Biochemist: The target is a bacterial PIN domain nuclease, or possibly one domain of it, and the binder is a 75-residue minibinder.

The target's sequence is MEPVKETVSGFLIDTHVLLWWLFDDPKLSGMAHDVIQMPDNTILVSSASGWEIATKYRLGKLPHAGEVARNLPSMLRKSRIGVLPITMEHALAAGALPGPHRDPFDRMLIAQGQIEGLPIVTSDHAFKQYPVKIIW

The binder starts as MSEEQIKIFERQEKEIKKLEKDLGIEIIDWEKLKKKFEKLAEENPEKAQLILIELNILIRQLEILKREIERRRRR

Folding the sequences together gives this model.
């Protein structure tokens, strides 16, 4: 098979980082803000974050994210933030992760970060339990 | 909520004005937008939030444009 995709490089941001960045929320750390704003950096968001936003908005857990839930693809395109799709390999690896962490969206990001070799921009210390690079 | 939104707007205004100056362009009528934003932040915070999102996206777009122009002009 000839078509091996070029190595994916960049920074995978978690759902809260994406929302804090979109809202220009000061909870976003200075380092995370600088990483995202640097024009030469490739910034990726997982399809899992879209699923998480839509789910949590429907459940009332993100009441101010309605415009984001409706318009996220356009917002990502305008911002030149890429989408990291979920593959079967990602899905199986996320399901198989060891340990007690139960949030399926976080498990997907961890699996994708490991498989794609991407550092994850996140404030969640739970990610440190896994062999992925964390930026905050 | 509306106080936080106003603080964010003012930070974005300052940053975009700097980028407009650096690029030699004038994109936004700030007097008009500020009046509209302050009214929306009081009356419809969800629409005010959308303005903040669009301004933050604009900041990124302008930073990308500035980087590209600087590269080309140095050649």
């Amino acid at each position: 098979m000839e078509p091996v995709k070029e190595t994916v490089s960049g920074f995978l941001i978690d759902t809260h980082v994406l929302l804090w960045w979109l809202f220009d929320d000061p909870k976003l750390s200075g380092m995370a803000h600088d990483v995202i704003q640097m024009p030469d950096n490739t910034i990726l968001v997982s399809s899992a974050s879209g699923w998480e936003i839509a789910t949590k908005y429907r459940l009332g857990k993100l009441p101010h994210a309605g415009e984001v839930a409706r318009n996220l693809p356009s917002m990502l395109r305008k911002s030149r933030i890429g989408v990291l799709p979920i593959t079967m390999e990602h899905a199986l690896a996320a399901g198989a992760l060891p340990g007690p962490h139960r949030d399926p969206f976080d498990r997907m990001l961890i699996a994708q970060g490991q498989i794609e070799g991407l550092p994850i921009v996140t404030s969640d210390h739970a990610f440190k339990q896994y062999p992925v690079k964390i930026i905050w | 909520m509306s106080e936080e939104q106003i603080k964010i707007f003012e930070r974005q205004e300052k940053e975009i004005k700097k980028l407009e100056k650096d690029l030699g362009i004038e994109i936004i009528d700030w007097e008009k937008l500020k009046k509209k934003f302050e009214k929306l932040a009081e009356e419809n915070p969800e629409k005010a939030q959308l303005i903040l999102i669009e301004l933050n996206i604009l900041i990124r777009q302008l930073e990308i444009l500035k980087r590209e122009i600087e590269r080309r002009r140095r050649r």

Where does it sit?

Structural biologist: On a surface of helices and loops, where the target's W21, L22, F23 and M75 offer hydrophobic side chains, flanked by the charged D24, D40, E67 and K78. The binder's third helix makes most of the contacts, while its first reaches the target's D24. All structures and effects here are model predictions, with no experimental confirmation.

Biochemist: Each round mutates the incumbent, the best binder so far, and is judged against it. What happens with N56D+R60I?

Structural biologist: N56 lies against the target's W21 and D24 and hydrogen-bonds to the W21 backbone. R60 rests on the target's W21 and S79 and hydrogen-bonds to the backbone of I36 and S79. The pair ranks far lower, and the model cannot place the binder reliably. Aspartate may be repelled by D24, and isoleucine cannot donate arginine's hydrogen bonds, but either mutation could be responsible.

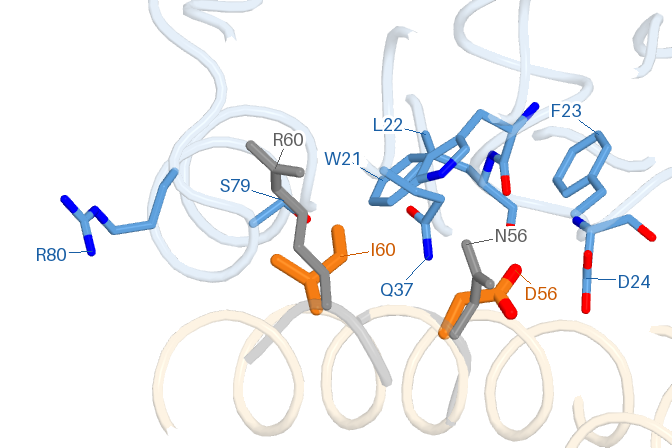
N56D+R60I laid onto the earlier pose, with old side chains gray, new ones orange and target residues, including W21, D24 and S79, blue. Dashes in these pictures mark polar contacts in a single prediction; only those that persist from model to model count as bonds in the text.

Biochemist: What about L52V, in the third helix?

Structural biologist: L52 has no consistent contact with the target. The mutation is computed to be favorable and enters the incumbent. V52 meets the target's F23, so the shorter, branched side chain probably fits better beside that ring.

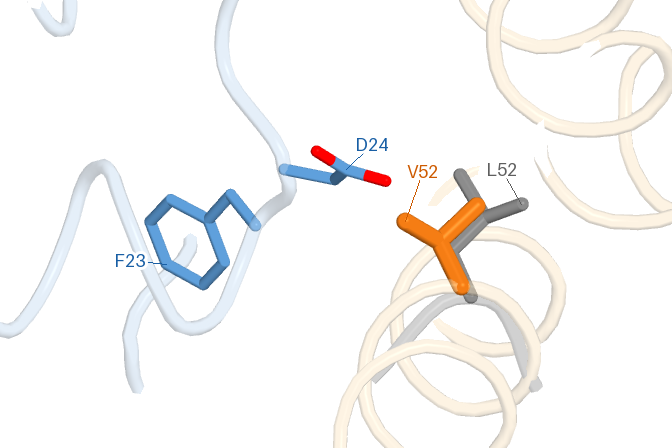
L52V with the target's F23 and D24.

Biochemist: And I53V, next door?

Structural biologist: I53 sits among the target's L22, F23 and M75. The ranking is essentially unchanged, and isoleucine stays. Valine reaches the same residues, which suggests this hydrophobic patch can spare a methyl group.

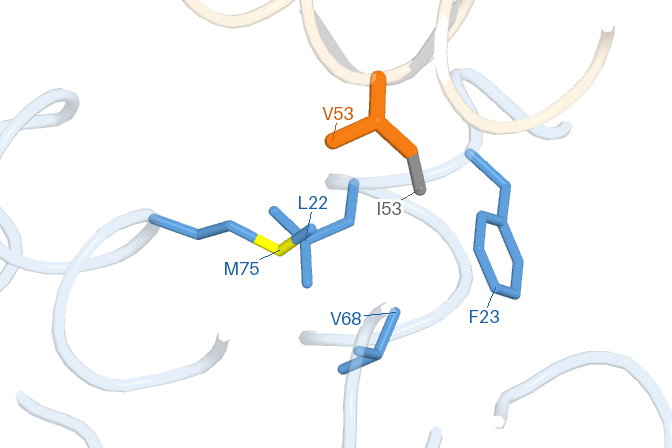
I53V with the target's L22, F23, V68 and M75.

Biochemist: How does E54N+E63L fare?

Structural biologist: E54 formed a salt bridge with the target's K78 in the starting design, but has no stable partner in the incumbent. E63 only grazes the target's P39. This variant ranks higher, and both mutations are carried forward. N54 finds no lasting contact either, while L63 settles against the target's Q37. That packing may help, as might shedding negative charge near an acidic part of the target, but neither mutation can be credited alone.

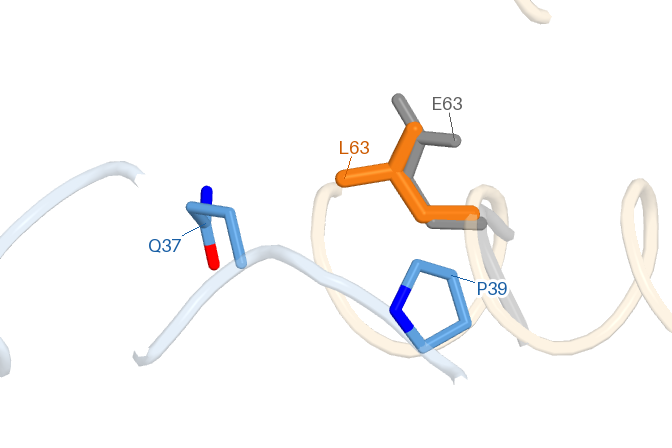
E63L with the target's Q37 and P39.

Biochemist: What does I57L+Q61M do?

Structural biologist: I57 contacts the target's M75, K78 and S79, and Q61 hydrogen-bonds to the K78 backbone. The combination is computed to be unfavorable and is dropped. L57 adds the target's W21 to its neighbors, and M61 lies along K78, S79 and R80. Methionine cannot replace the amide's hydrogen bond, so broader packing may not repay that loss, though leucine's different shape could also matter.

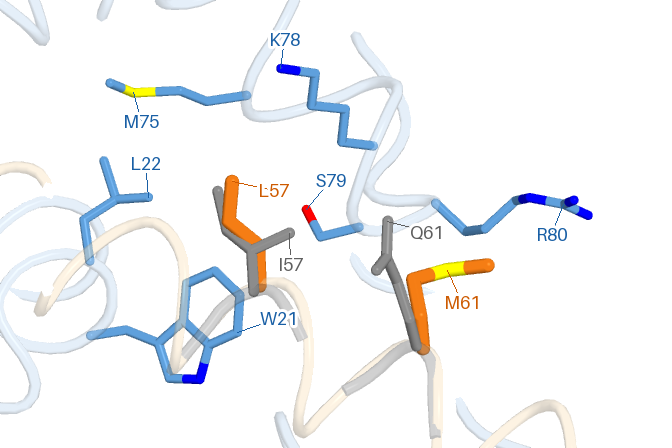
I57L+Q61M with the target's W21, M75, K78, S79 and R80.

Biochemist: Over in the first helix, what about E4D?

Structural biologist: E4 just brushes the target's P26. The mutation is computed to be about neutral, so the incumbent stands. The shorter D4 keeps no regular contact, and the original one presumably contributes little.

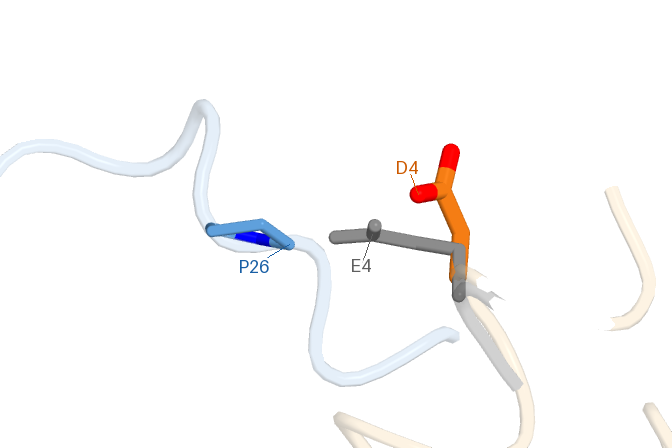
E4D with the target's P26.

Biochemist: How does L50F+R60Y come out?

Structural biologist: L50 leans on the target's E67, and R60 has its packing against W21 and S79 and its bonds to the target's backbone. The variant ranks much lower, with no trustworthy placement of the binder. Tyrosine probably cannot reproduce the way arginine's long chain delivers hydrogen-bond donors to backbone carbonyls. The added bulk of F50 could contribute too.

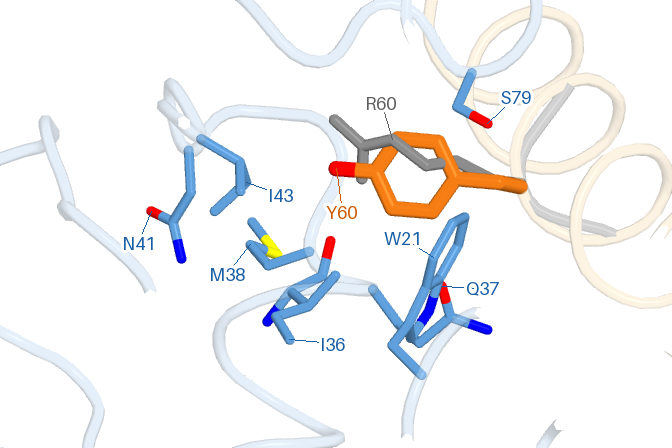
R60Y laid onto the earlier pose, with the target's W21, I36, Q37 and S79.

Biochemist: And N56D+L63N?

Structural biologist: N56 holds its hydrogen bond to the target's W21 backbone, beside D24, and L63 rests against the target's Q37. Together the mutations are computed to be strongly unfavorable, and the binder's position is again uncertain. Both variants containing D56 have fared this way, consistent with a carboxylate that faces D24 and cannot donate a hydrogen bond. Still, D56 has a companion mutation each time, and here losing leucine may also cost something.

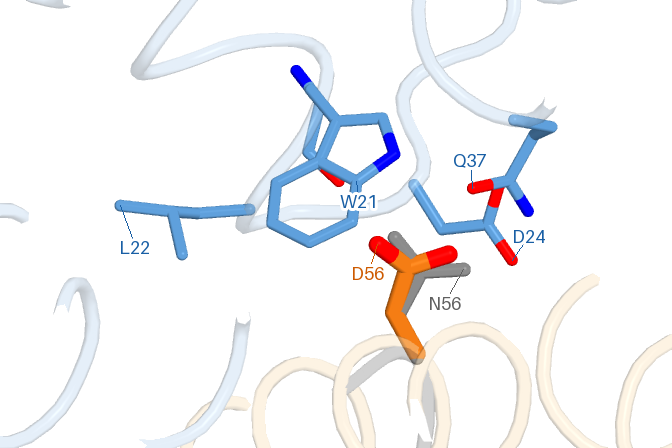
N56D laid onto the earlier pose, with the target's W21, L22, D24 and Q37.

Biochemist: What happens with V52Q?

Structural biologist: V52 touches the ring of the target's F23. Glutamine ranks far lower, so valine remains. Q52 makes no sustained contact, and the target's D24 loses both its hydrogen bond from the binder's Q12 and its packing with N56. Since neither leucine nor glutamine engages F23, the position seems to suit a compact hydrophobic residue, and a long polar one may unsettle its surroundings.

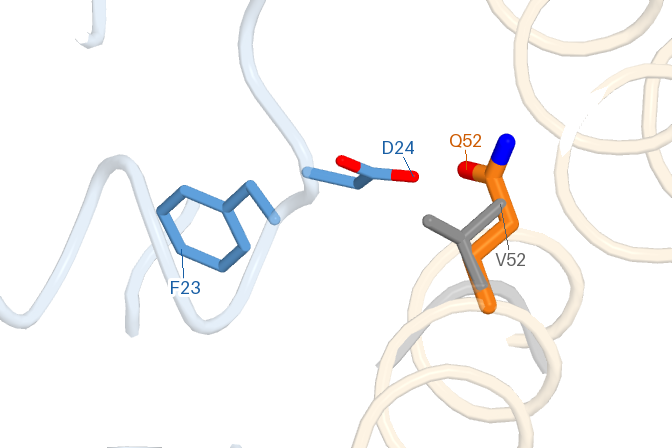
V52Q with the target's F23 and D24.

Biochemist: What about L63F+I64V?

Structural biologist: L63 lies against the target's Q37, and I64 against its R80. The effect is computed to be very unfavorable, and neither mutation is kept. F63 contacts the target's P39 instead of Q37, while V64 only skims P39 and R80. The ring may be too bulky for leucine's place, valine too short, or both.

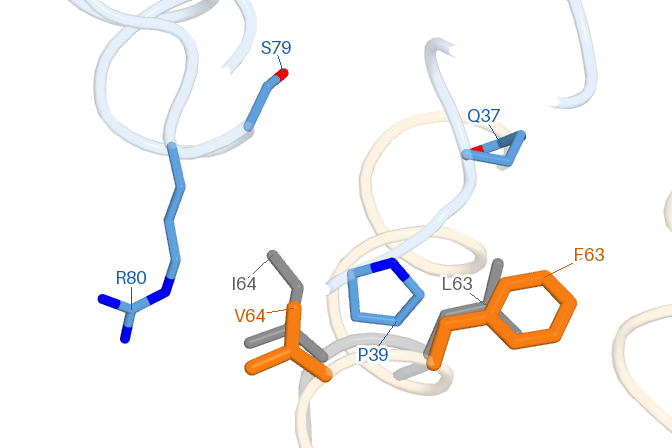
L63F+I64V with the target's Q37, P39, S79 and R80.

Biochemist: How does Q49E+L50Q do?

Structural biologist: Q49 sits against the target's F23, and L50 against its E67. The pair ranks lower and is set aside. E49 and Q50 keep the same partners, so the contacts do not explain the drop. A new charge beside an aromatic ring, or the loss of hydrophobic surface, is a possible cause.

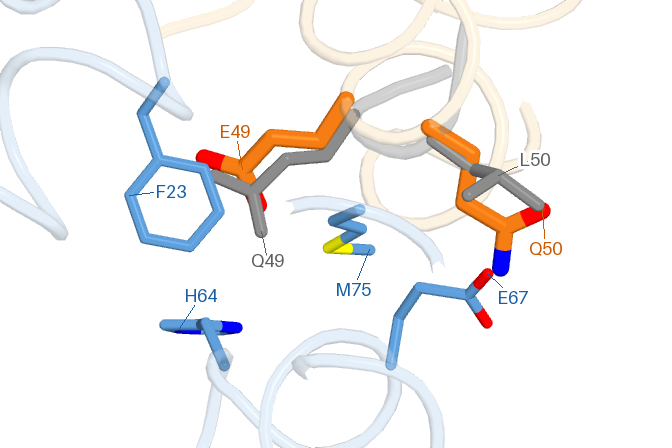
Q49E+L50Q with the target's F23, H64, E67 and M75.

Biochemist: And I8L, in the first helix?

Structural biologist: I8 rests against the target's D24. The swap is computed to be unfavorable, so isoleucine is retained. L8 still touches D24, and the binder's R67 even gains packing with the target's D40. Those contacts offer no explanation, though the different branching may alter the fit.

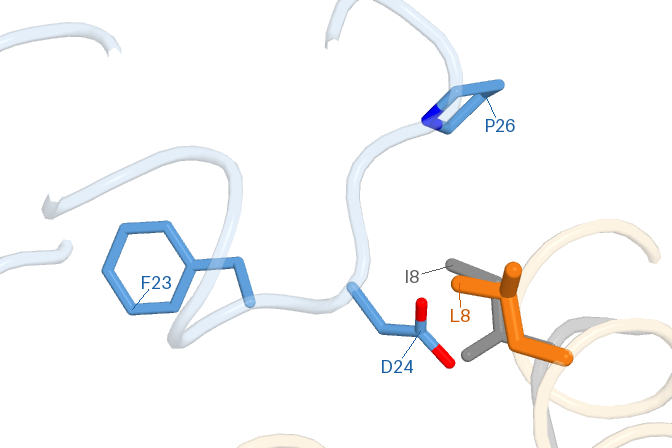
I8L with the target's F23, D24 and P26.

Biochemist: What does N56Q do?

Structural biologist: N56 is the amide that bonds to the target's W21 backbone and contacts W21 and D24. Glutamine ranks higher and joins the incumbent. Q56 preserves all of those interactions. Elsewhere, the binder's R67 gains packing with the target's D40, while its Q12 loses the hydrogen bond to D24. The contacts do not settle the reason, but an extra methylene may let a neutral donor reach the backbone more comfortably.

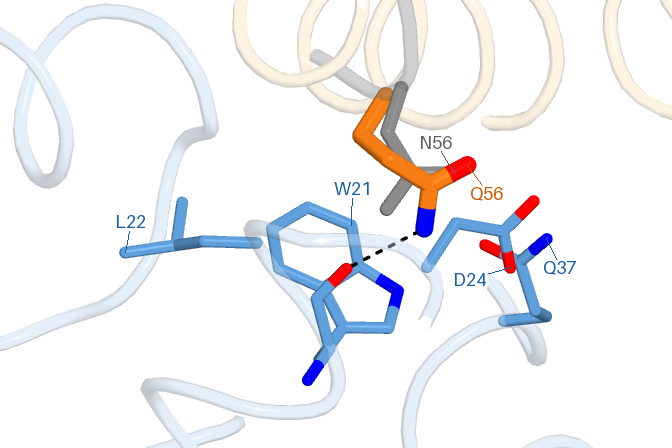
N56Q with the target's W21, L22, D24 and Q37.

Biochemist: What about L63F+I64A?

Structural biologist: L63 meets the target's Q37, and I64 now spans its P39 and R80. This variant ranks far lower. F63 again trades Q37 for P39, and A64 touches only P39. The binder's R60 also loses its packing with the target's S79, and R67 its packing with D40, suggesting that this stretch of helix sits less snugly. Both F63 variants also shorten position 64, so the two effects cannot be separated.

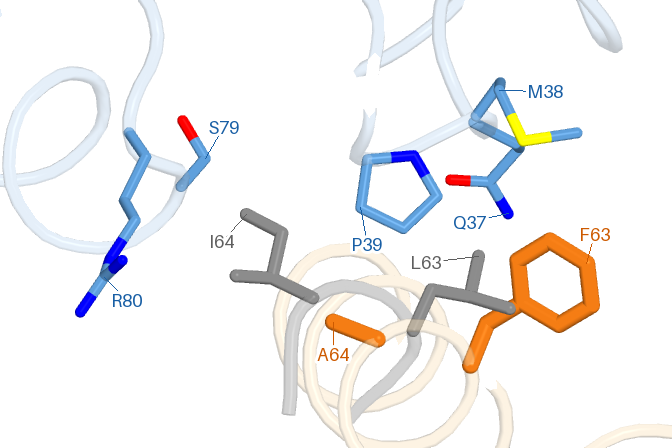
L63F+I64A with the target's Q37, P39, S79 and R80.

Biochemist: How does I57Q+L63Y fare?

Structural biologist: I57 covers the target's M75, K78 and S79, and L63 adjoins its Q37. These mutations are computed to be unfavorable, leaving the incumbent in place. Q57 keeps K78 and S79 but loses M75, while Y63 still reaches Q37. Giving up a hydrophobic contact with methionine is a plausible cause, though tyrosine may share the responsibility.

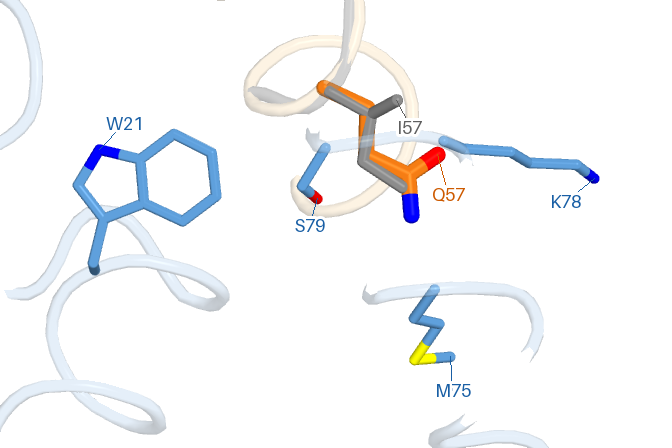
I57Q with the target's W21, M75, K78 and S79.

Biochemist: And I59L?

Structural biologist: I59 makes only glancing contact with the target's Q37. The variant ranks about level with the incumbent and is not adopted. L59 is just as marginal, and although the binder's Q56 picks up the target's L22, that brings no evident gain. The position seems peripheral enough to accept either isomer.

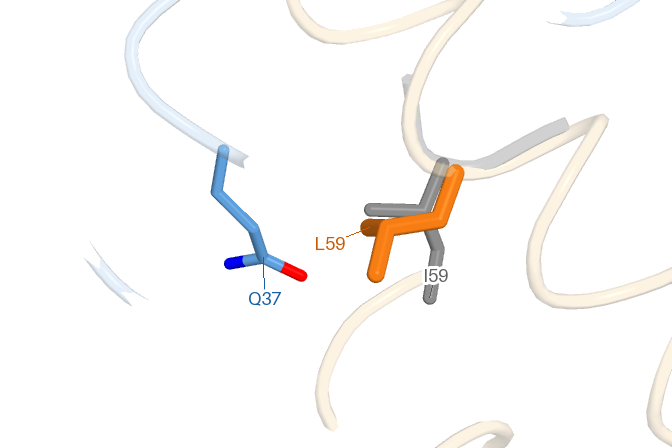
I59L with the target's Q37.

Biochemist: Which design comes out best overall?

Structural biologist: The one carrying L52V+E54N+N56Q+E63L. It ranks far higher than the start, and its interface is predicted with confidence.

Its sequence is MSEEQIKIFERQEKEIKKLEKDLGIEIIDWEKLKKKFEKLAEENPEKAQLIVINLQILIRQLLILKREIERRRRR

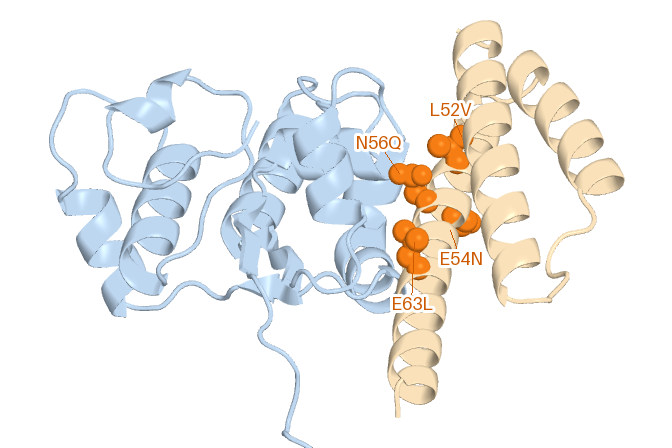
The final complex, with the target pale blue, the binder pale orange and side chains that differ from the start as orange spheres.

Biochemist: So what does this target want from a binder?

Structural biologist: The predictions favor a helix with aliphatic side chains along the target's hydrophobic patch: compact valine at binder position 52 against F23, isoleucine or valine at 53 against L22, F23 and M75, and isoleucine at 57 against M75. Farther along, they favor leucine at 63 beside the target's Q37 and isoleucine at 64 over P39 and R80.

They also favor hydrogen-bond donors for the target's exposed backbone: the binder's Q56 for W21, R60 for I36 and S79, and Q61 for K78. At the edges, the binder's R11 forms a salt bridge with the target's D24, its R67 and R71 with D40, and its E46 with R70, although no round tests these.

Among single mutations, the predictions argue against glutamine at binder position 52 and leucine at 8. On the weaker evidence of paired mutations, they discourage aspartate at 56, replacing R60 or Q61, making 49 acidic or 50 and 57 polar, and combining an aromatic ring at 63 with a smaller residue at 64.